# Mutating a nanobody against a Brassica RING-type E3 ubiquitin transferase

Target, a RING-type E3 ubiquitin transferase from Brassica: MYRFFFQVPDYLCCNITLEIFRDPVISPSGVTCERAAILEHINKVGKFDPITREKLDPSKLVPNLAIKEAVAAYLERHVWAYKVGS

Starting nanobody (both chains numbered sequentially): QVQLVESGGGLVQAGDSLRLACAASGINLGGYIVGWFRQAPGKEREYIARISVGFGYTYYADSVKGRYTISRDNAKNTAYLQMNSLKPEDTANYYCAARLLSKQSGGLDDYDYWGQGTQVTVSS

Structure prediction before any mutation:
Amino acid sequence: MYRFFFQVPDYLCCNITLEIFRDPVISPSGVTCERAAILEHINKVGKFDPITREKLDPSKLVPNLAIKEAVAAYLERHVWAYKVGS
Amino acid sequence: QVQLVESGGGLVQAGDSLRLACAASGINLGGYIVGWFRQAPGKEREYIARISVGFGYTYYADSVKGRYTISRDNAKNTAYLQMNSLKPEDTANYYCAARLLSKQSGGLDDYDYWGQGTQVTVSS
Repeated sequence: MYRFFFQVPDYLCCNITLEIFRDPVISPSGVTCERAAILEHINKVGKFDPITREKLDPSKLVPNLAIKEAVAAYLERHVWAYKVGS
Repeated sequence: QVQLVESGGGLVQAGDSLRLACAASGINLGGYIVGWFRQAPGKEREYIARISVGFGYTYYADSVKGRYTISRDNAKNTAYLQMNSLKPEDTANYYCAARLLSKQSGGLDDYDYWGQGTQVTVSS
């Protein structure tokens, strides 16, 4: 069992959920959010961008592969660092 | 004209609880992420908790998880940090900060507004 002893950089975290991205998507407004957070917002308040309040077509959400890859690299590097540094 | 004012700090004994408040004026915290930070003498500033005020999602550093609770009161435009089971190593100057929800962070300390801090001292 291992534990994280360091803060995840904010740019790898969703500004809504405050958690590291698992499925980052770009809205038409250009803001990246966790897909599940956007879908939960739509379910609760309607088809509007949770950040900009503009109309949002969920089919227009595009994966942010750059952030997804950055998250993968970050987690790989820090898991390895724990194993080596112990 | 924007101000964040921390309050609720003080001297307490190990095992005690304190509630810090971060009262905002000049902005509506509902459009912000509020972060709590602490800094002990000779140490780097530590990012300990945050809340997306309009949504109510929270995040805690491992050092405080299970002992600290961040919350908000939208009517008072105030965020709170409830600190339970305090230890001498929690002694620090505590700061709140606010970052616009739509802003991409350049780093953990990339916040738009900062309070001046409130001291918490935990004696054994």

All structures and outcomes here came from computed predictions of the interface, and no affinity was measured.

## Trial 1

With glutamine in place of Leu101 and arginine in place of Lys103, both in CDR3, the nanobody scored far below the starting sequence. Both original residues had hydrogen-bonded to the target's Asn15 through their backbones, and Leu101 had also rested against the target's Asn15 and Ile51. The variant could not be placed reliably, so the cause was unclear.

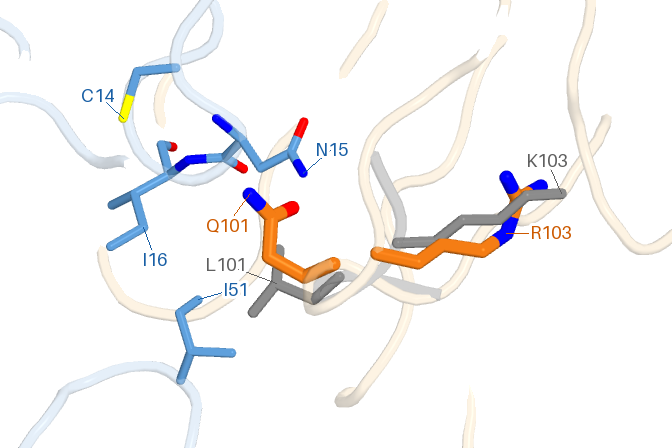
Gln101 and Arg103 overlaid on the parent's pose near target Asn15 and Ile51, with old side chains gray, new ones orange and target residues blue. Throughout, dashed lines are the polar contacts of just the one model drawn; only those that persist from model to model count as bonds in the text.

## Trial 2

Lysine in place of Ser52 and leucine in place of Tyr57 (CDR2), with glycine in place of Leu108 (CDR3), greatly reduced predicted binding. Ser52 had hydrogen-bonded to the target's Ile16 backbone, Tyr57 had bonded to its Glu40, and Leu108 had covered its Gln7 and Pro9. No dependable pose emerged, but a long lysine may have crowded the serine's spot beside target Ile16 and Leu18.

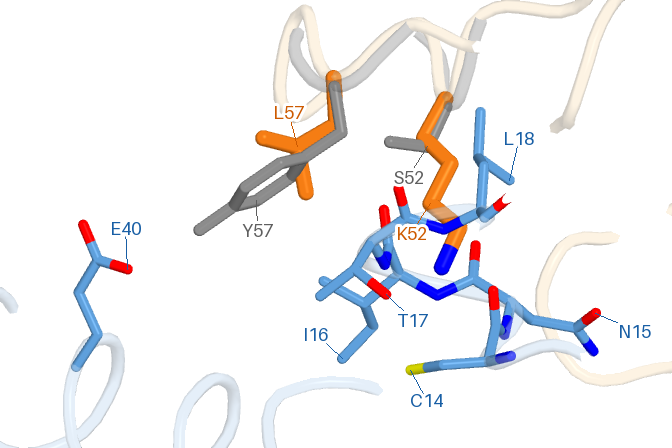
Lys52 and Leu57 overlaid on the parent's pose, with target Ile16, Thr17, Leu18 and Glu40.

## Trial 3

Threonine in place of Asn28 and aspartate in place of Gly30 (CDR1), plus asparagine in place of Ser52, left predicted binding essentially unchanged. Neither CDR1 position engaged the target steadily, before or after. Asn52 kept the bond to the target's Ile16 backbone and added one to its Asn15 backbone, so a small amide seemed to fit. The parent sequence stayed.

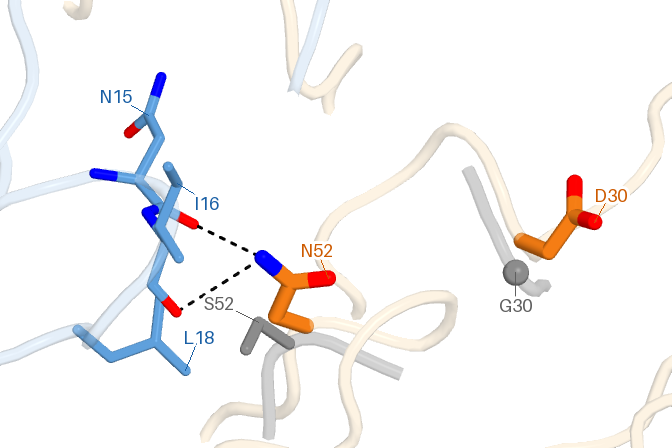
Asn52 and Asp30, shown with target Asn15, Ile16 and Leu18.

## Trial 4

Asparagine in place of Ser52, glutamine in place of Leu101 and asparagine in place of Gln104 (CDR3) raised predicted affinity, and all were carried forward. Gln104 had only grazed the target's Asn15, whereas the shorter Asn104 hydrogen-bonded to the backbone of its Gly30 and Thr32. Asn52 bonded to the target's Asn15 backbone, Gln101 still reached its Asn15 and Ile51, and the binder gained contact with its Asp10 and Tyr11. Asn104 was a plausible contributor, although it was not isolated.

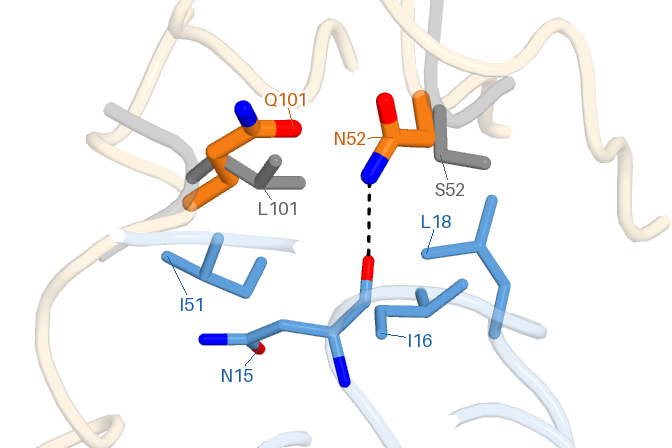
Asn52 and Gln101 beside target Asn15, Ile16, Leu18 and Ile51.

## Trial 5

Tryptophan in place of the binder's Ile51 (CDR2), valine in place of Asn52 and phenylalanine in place of Gln101 made a design far inferior by the score. Its placement was uncertain. Valine could not reproduce Asn52's side-chain bond to the target's Asn15 backbone, and the bulky rings may have been hard to accommodate, even though the binder's Ile51 had only skimmed target Leu18.

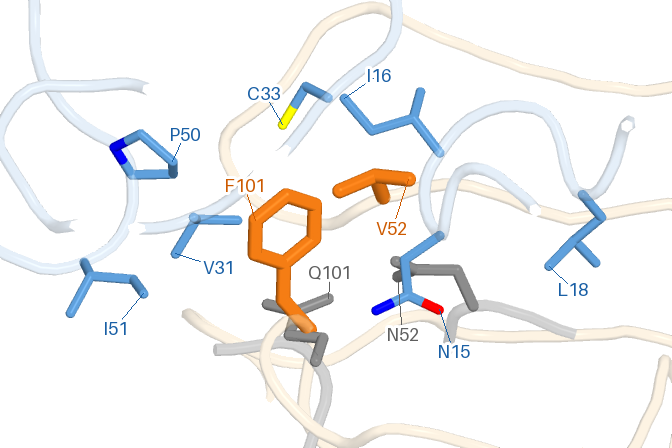
Phe101 and Val52 with target Asn15, Leu18, Pro50 and Ile51.

## Trial 6

With leucine in place of Arg50 (CDR2), aspartate in place of Leu100 and alanine in place of Leu108 (CDR3), predicted affinity fell sharply. Arg50 had formed a salt bridge with the target's Asp10 and hydrogen-bonded to its Leu18 backbone, and leucine could do neither. That was the likeliest reason no convincing complex appeared, since the replaced leucines had offered less, Leu100 brushing target Asn15 and Leu108 lying against target Pro9.

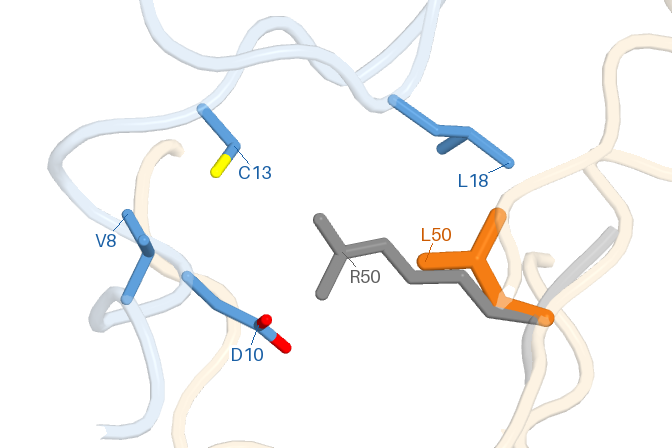
Leu50 overlaid on the parent's pose near target Asp10, Cys13 and Leu18.

## Trial 7

A variant with isoleucine in place of Tyr59 (CDR2) and glycine in place of Asp109 (CDR3) scored far below the parent sequence. Ile59 met the target's Leu18 and Glu19 as tyrosine had, and position 109 remained peripheral. However, the pose shifted: Arg50 lost its packing against target Leu18, and Tyr47 and Arg99 lost theirs against target Asp10. A more flexible CDR3 might have contributed.

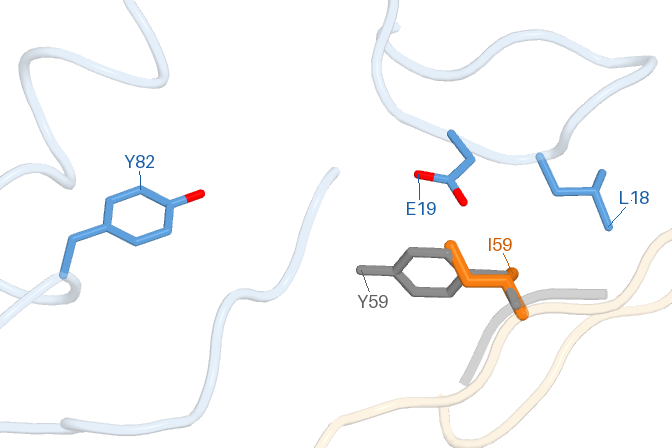
Ile59 near target Leu18, Glu19 and Tyr82.

## Trial 8

Alanine in place of Ser105 and glutamate in place of Asp109, both in CDR3, scored about level with the parent sequence and were not kept. Alanine sat against the target's Asp10 and Tyr11 just as serine had, suggesting that the hydroxyl was dispensable. Glu109 gave up only a marginal contact with target Gln7.

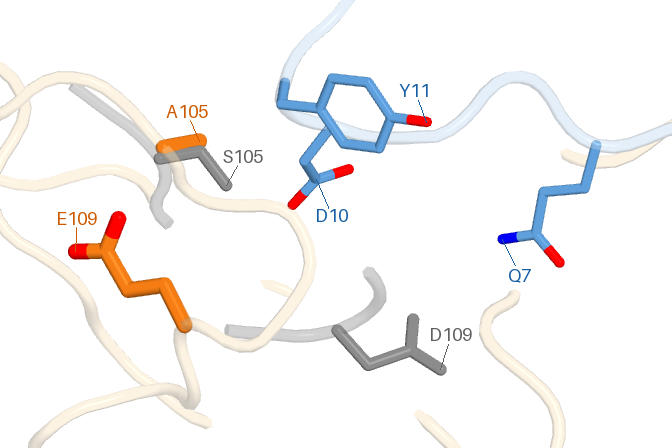
Ala105 and Glu109 with target Gln7, Asp10 and Tyr11.

## Trial 9

Serine in place of Leu100, together with alanine in place of Ser105, improved predicted binding, and both entered the parent sequence. Position 100 still only brushed the target's Asn15, and position 105 still lay against its Asp10 and Tyr11, so the contacts did not explain the gain. Comparison with trial 8 hinted at Ser100, perhaps through loop shape, but that trial had also changed position 109.

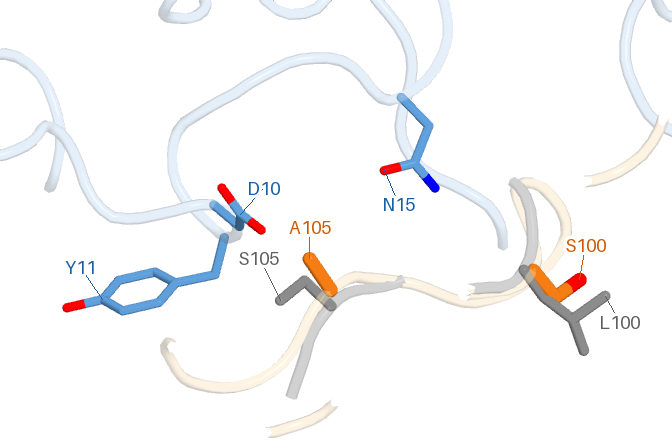
Ala105 and Ser100 alongside target Asp10, Tyr11 and Asn15.

## Trial 10

Aspartate in place of Asn52, glutamine in place of Tyr57 and serine in place of Gly106 (CDR3) sent predicted affinity steeply down. The variant had no trustworthy pose. Aspartate lacked the amide hydrogens that Asn52 could donate to the target's Asn15 backbone, and glutamine removed the ring covering its Ile16 and Thr17. Either loss could have mattered, while Gly106 had hardly reached target Tyr11.

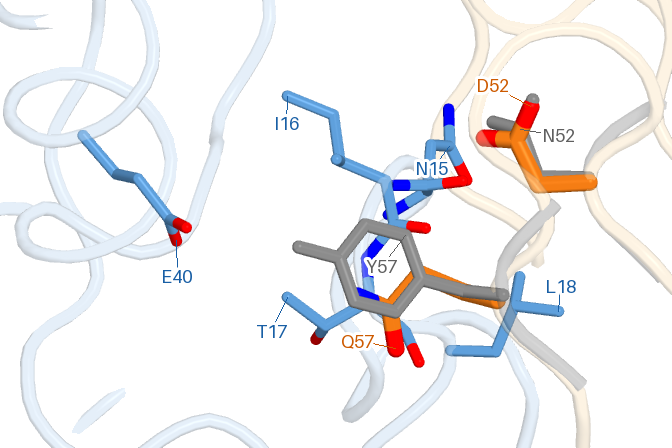
Gln57 and Asp52 overlaid on the parent's pose by target Asn15, Ile16 and Thr17.

## Trial 11

Tyrosine in place of Arg99, isoleucine in place of Ser100 and arginine in place of Tyr111, all in CDR3, proved far inferior by the score. Arg99 had formed a salt bridge with the target's Asp10 and a hydrogen bond with its Asn15. Tyr99 instead met target Phe6 in a shifted pose, where Gln101 and Lys103 also lost their bonds to target Asn15. Positions 100 and 111 stayed marginal, so losing Arg99 probably dislodged the loop.

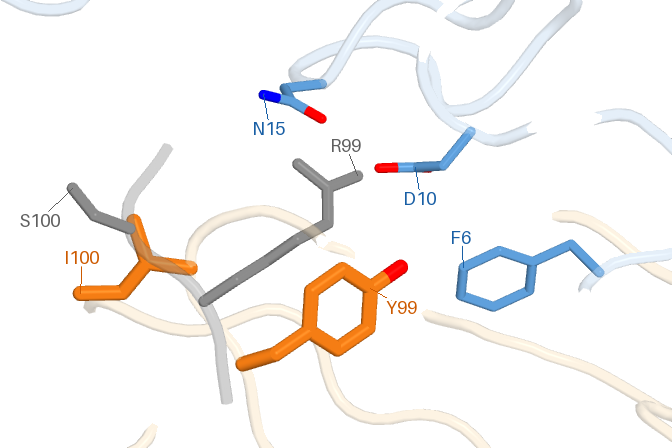
Tyr99 and Ile100 with target Phe6, Asp10 and Asn15.

## Trial 12

With arginine in place of Lys103, arginine in place of Gly106 and glutamate in place of Leu108, the design scored above the parent sequence and replaced it. Arg103 kept the backbone bond to the target's Asn15, while Arg106 and Glu108 made no lasting contact, leaving the gain unexplained. Gln101 and Arg103, the pair from trial 1, were now both present, so their effect apparently depended on the surrounding sequence.

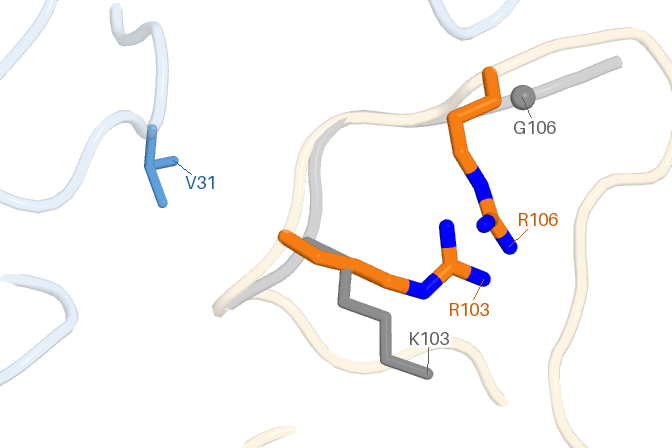
Arg103 and Arg106, drawn with target Val31.

## Trial 13

Leucine in place of Phe55 (CDR2), leucine in place of Gln101 and leucine in place of Arg103 reduced predicted binding by a wide margin. Phe55 had nestled against the target's Ile16 and Pro50, which the smaller leucine scarcely reached. Leu101 lost contact with the target's Ile51, although both CDR3 backbone bonds to its Asn15 survived. Poorer coverage of this hydrophobic patch was a reasonable explanation.

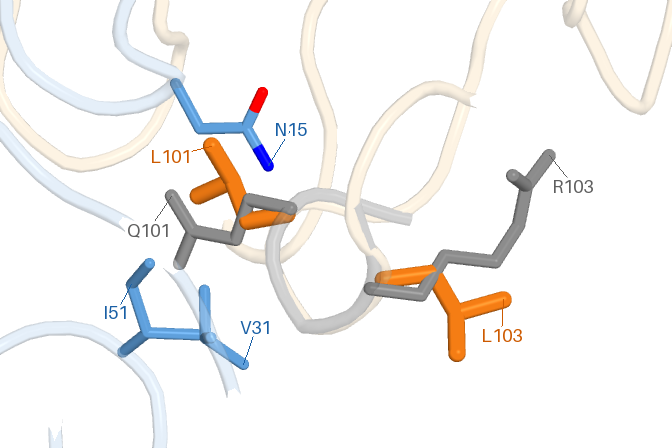
Leu101 and Leu103 near target Asn15, Val31 and Ile51.

## Trial 14

Serine in place of Arg99, histidine in place of Gln101 and aspartate in place of Ala105 scored far below the parent sequence. No reliable pose was found. Serine removed the salt bridge to the target's Asp10, while Asp105 put a negative charge where alanine had touched that same acid, so electrostatics probably played a part. What histidine did to the contact with the target's Ile51 was unknown.

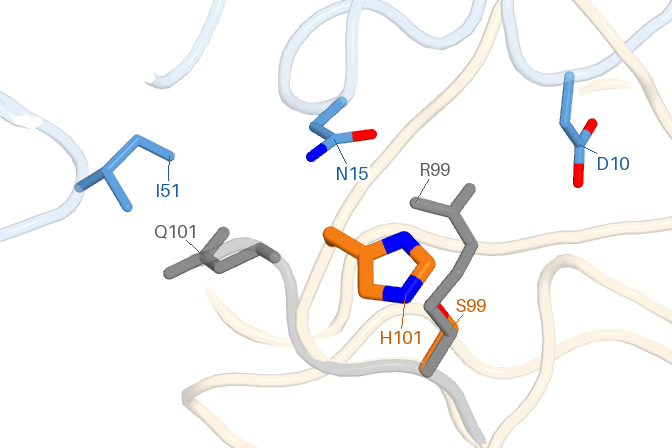
His101 and Ser99 overlaid on the parent's pose, with target Asp10, Asn15 and Ile51.

## Trial 15

Histidine in place of Tyr59, with alanine in place of Ser102 and proline in place of Gly107 (CDR3), was superior by the score and became the parent sequence. Pro107 lay against the target's Tyr11, which glycine had only grazed, and may also have stiffened the loop. His59 and Ala102 touched the target only lightly, like their predecessors. The gain came even though framework Tyr47 lost its hydrogen bond and packing with target Asp10.

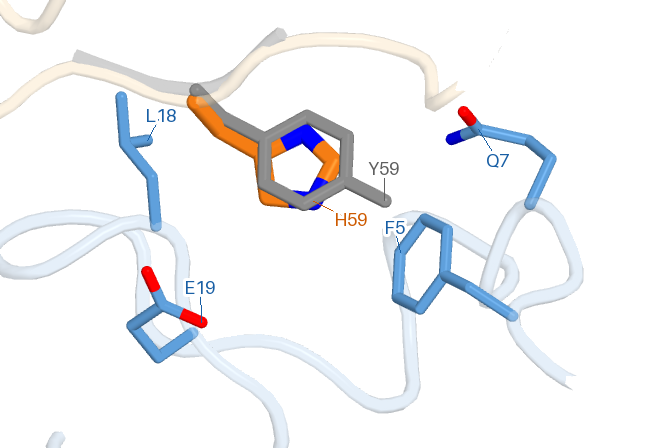
His59 with target Phe5, Gln7, Leu18 and Glu19.

## Trial 16

Serine in place of Asn52, leucine in place of Gln101 and serine in place of Ala105 restored starting residues, and predicted affinity fell. Ser52 bonded to the target's Ile16 backbone instead of its Asn15 backbone, while position 105 kept its contacts. As in trial 13, Leu101 no longer reached the target's Ile51, suggesting that glutamine suited this version of the loop better.

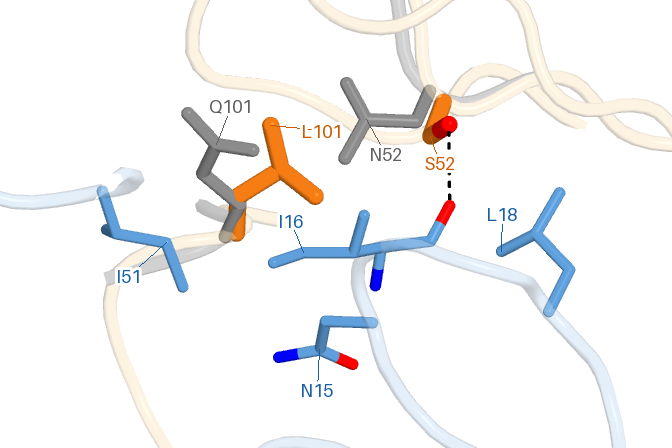
Leu101 and Ser52 beside target Asn15, Ile16, Leu18 and Ile51.

## Trial 17

With methionine in place of the binder's Ile51, threonine in place of Arg99 and phenylalanine in place of Asn104, predicted binding was severely reduced. The complex could not be modelled with confidence. Threonine could not replace Arg99's salt bridge to target Asp10, nor could a phenyl ring hydrogen-bond to the backbone of target Gly30 and Thr32. Those losses seemed more important than the peripheral methionine.

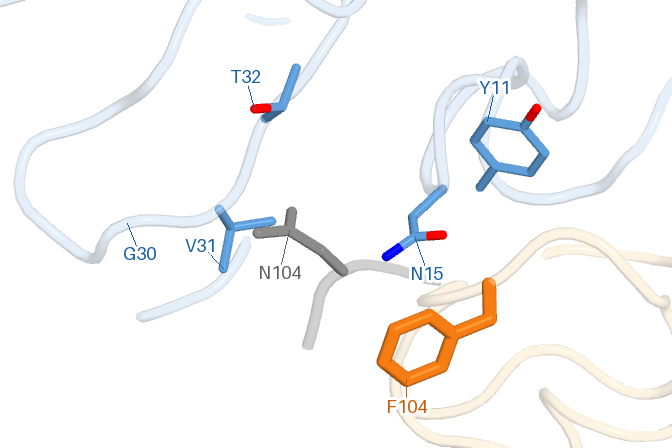
Phe104 overlaid on the parent's pose near target Gly30, Val31 and Thr32.

## Trial 18

Valine in place of Ile33 (CDR1), histidine in place of Ser100 and tyrosine in place of Asp109 were far inferior by the score. The shorter Val33 still touched the target's Leu18 but no longer its Asn15, and His100 lost serine's faint contact with that asparagine. Tyr109 removed a negative charge near target Asp10, yet any relief was evidently outweighed, possibly by the looser fit around target Asn15.

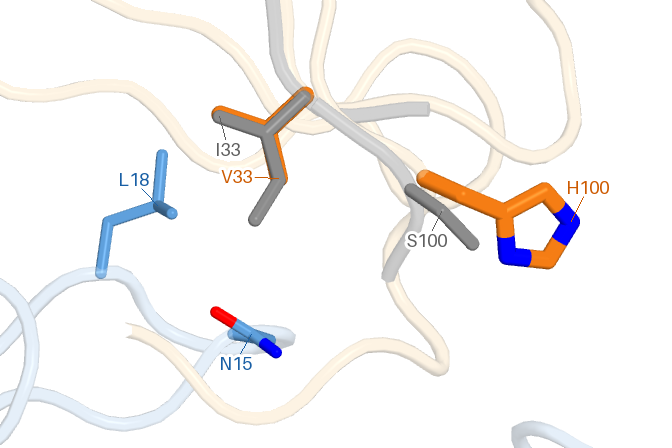
Val33 and His100 with target Asn15 and Leu18.

## Trial 19

Arginine in place of Ile33, asparagine in place of Arg50 and threonine in place of Asp109 scored far below the parent sequence. No credible pose resulted. Arg33 put a long, charged side chain where isoleucine had fitted against the target's Asn15 and Leu18, and Asn50 could not form the salt bridge to its Asp10. Either could have overwhelmed any benefit from neutralizing position 109.

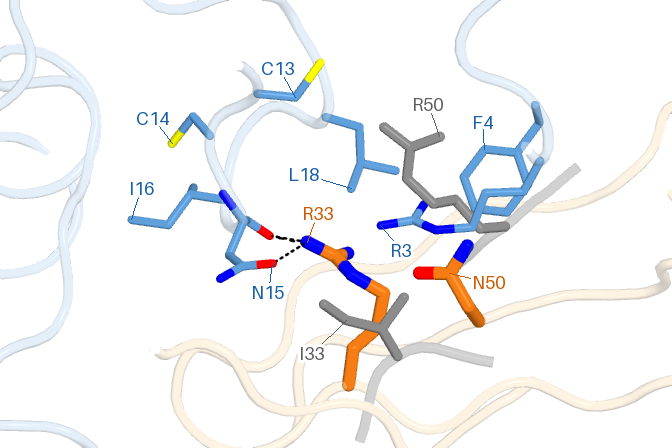
Arg33 and Asn50 overlaid on the parent's pose near target Asn15, Ile16 and Leu18.

## The resulting design and what the target favored

The best design came from trial 15 and included the mutations from trials 4, 9 and 12. It scored far above the start, with a confidently predicted interface.

Final sequence: QVQLVESGGGLVQAGDSLRLACAASGINLGGYIVGWFRQAPGKEREYIARINVGFGYTHYADSVKGRYTISRDNAKNTAYLQMNSLKPEDTANYYCAARSQARNARPEDDYDYWGQGTQVTVSS

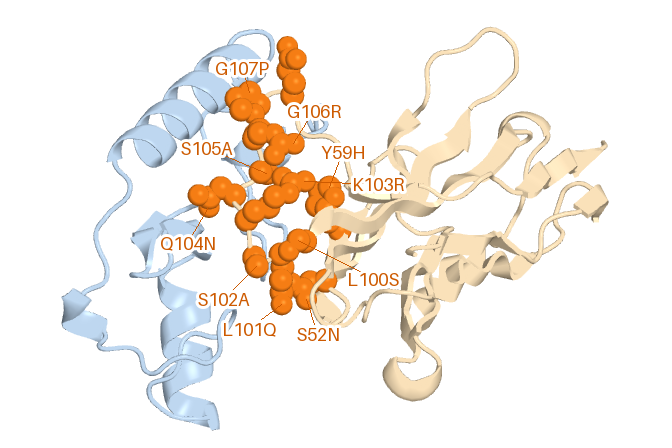
The final complex, with the target pale blue, the binder pale orange and side chains differing from the start as orange spheres.

Because mutations came in groups, individual preferences remained inferences. The predictions favored arginines at binder positions 50 and 99, both paired with the target's Asp10, and every variant replacing either scored far lower. They also favored surrounding target Asn15 with hydrogen bonds from Arg99, Asn52 and the backbones of Gln101 and Arg103, while a small amide at binder position 104 bonded to the backbone of target Gly30 and Thr32.

For packing, the predictions preferred the binder's Ile33 against target Leu18 and Asn15, aromatic rings at 55 and 57 over target Ile16, Pro50 and Thr17, and glutamine at 101 reaching the target's Ile51. Compact Ala105 and Pro107 suited target Tyr11.

The changes to avoid, by these predictions, were removing either Asp10-binding arginine, replacing the CDR2 aromatics at 55 and 57, shortening or charging position 33, and putting a charged or hydrophobic side chain at 52. Adding an acid at 105, beside the target's Asp10, also looked unfavorable, although no variant that removed the existing Asp109 scored higher.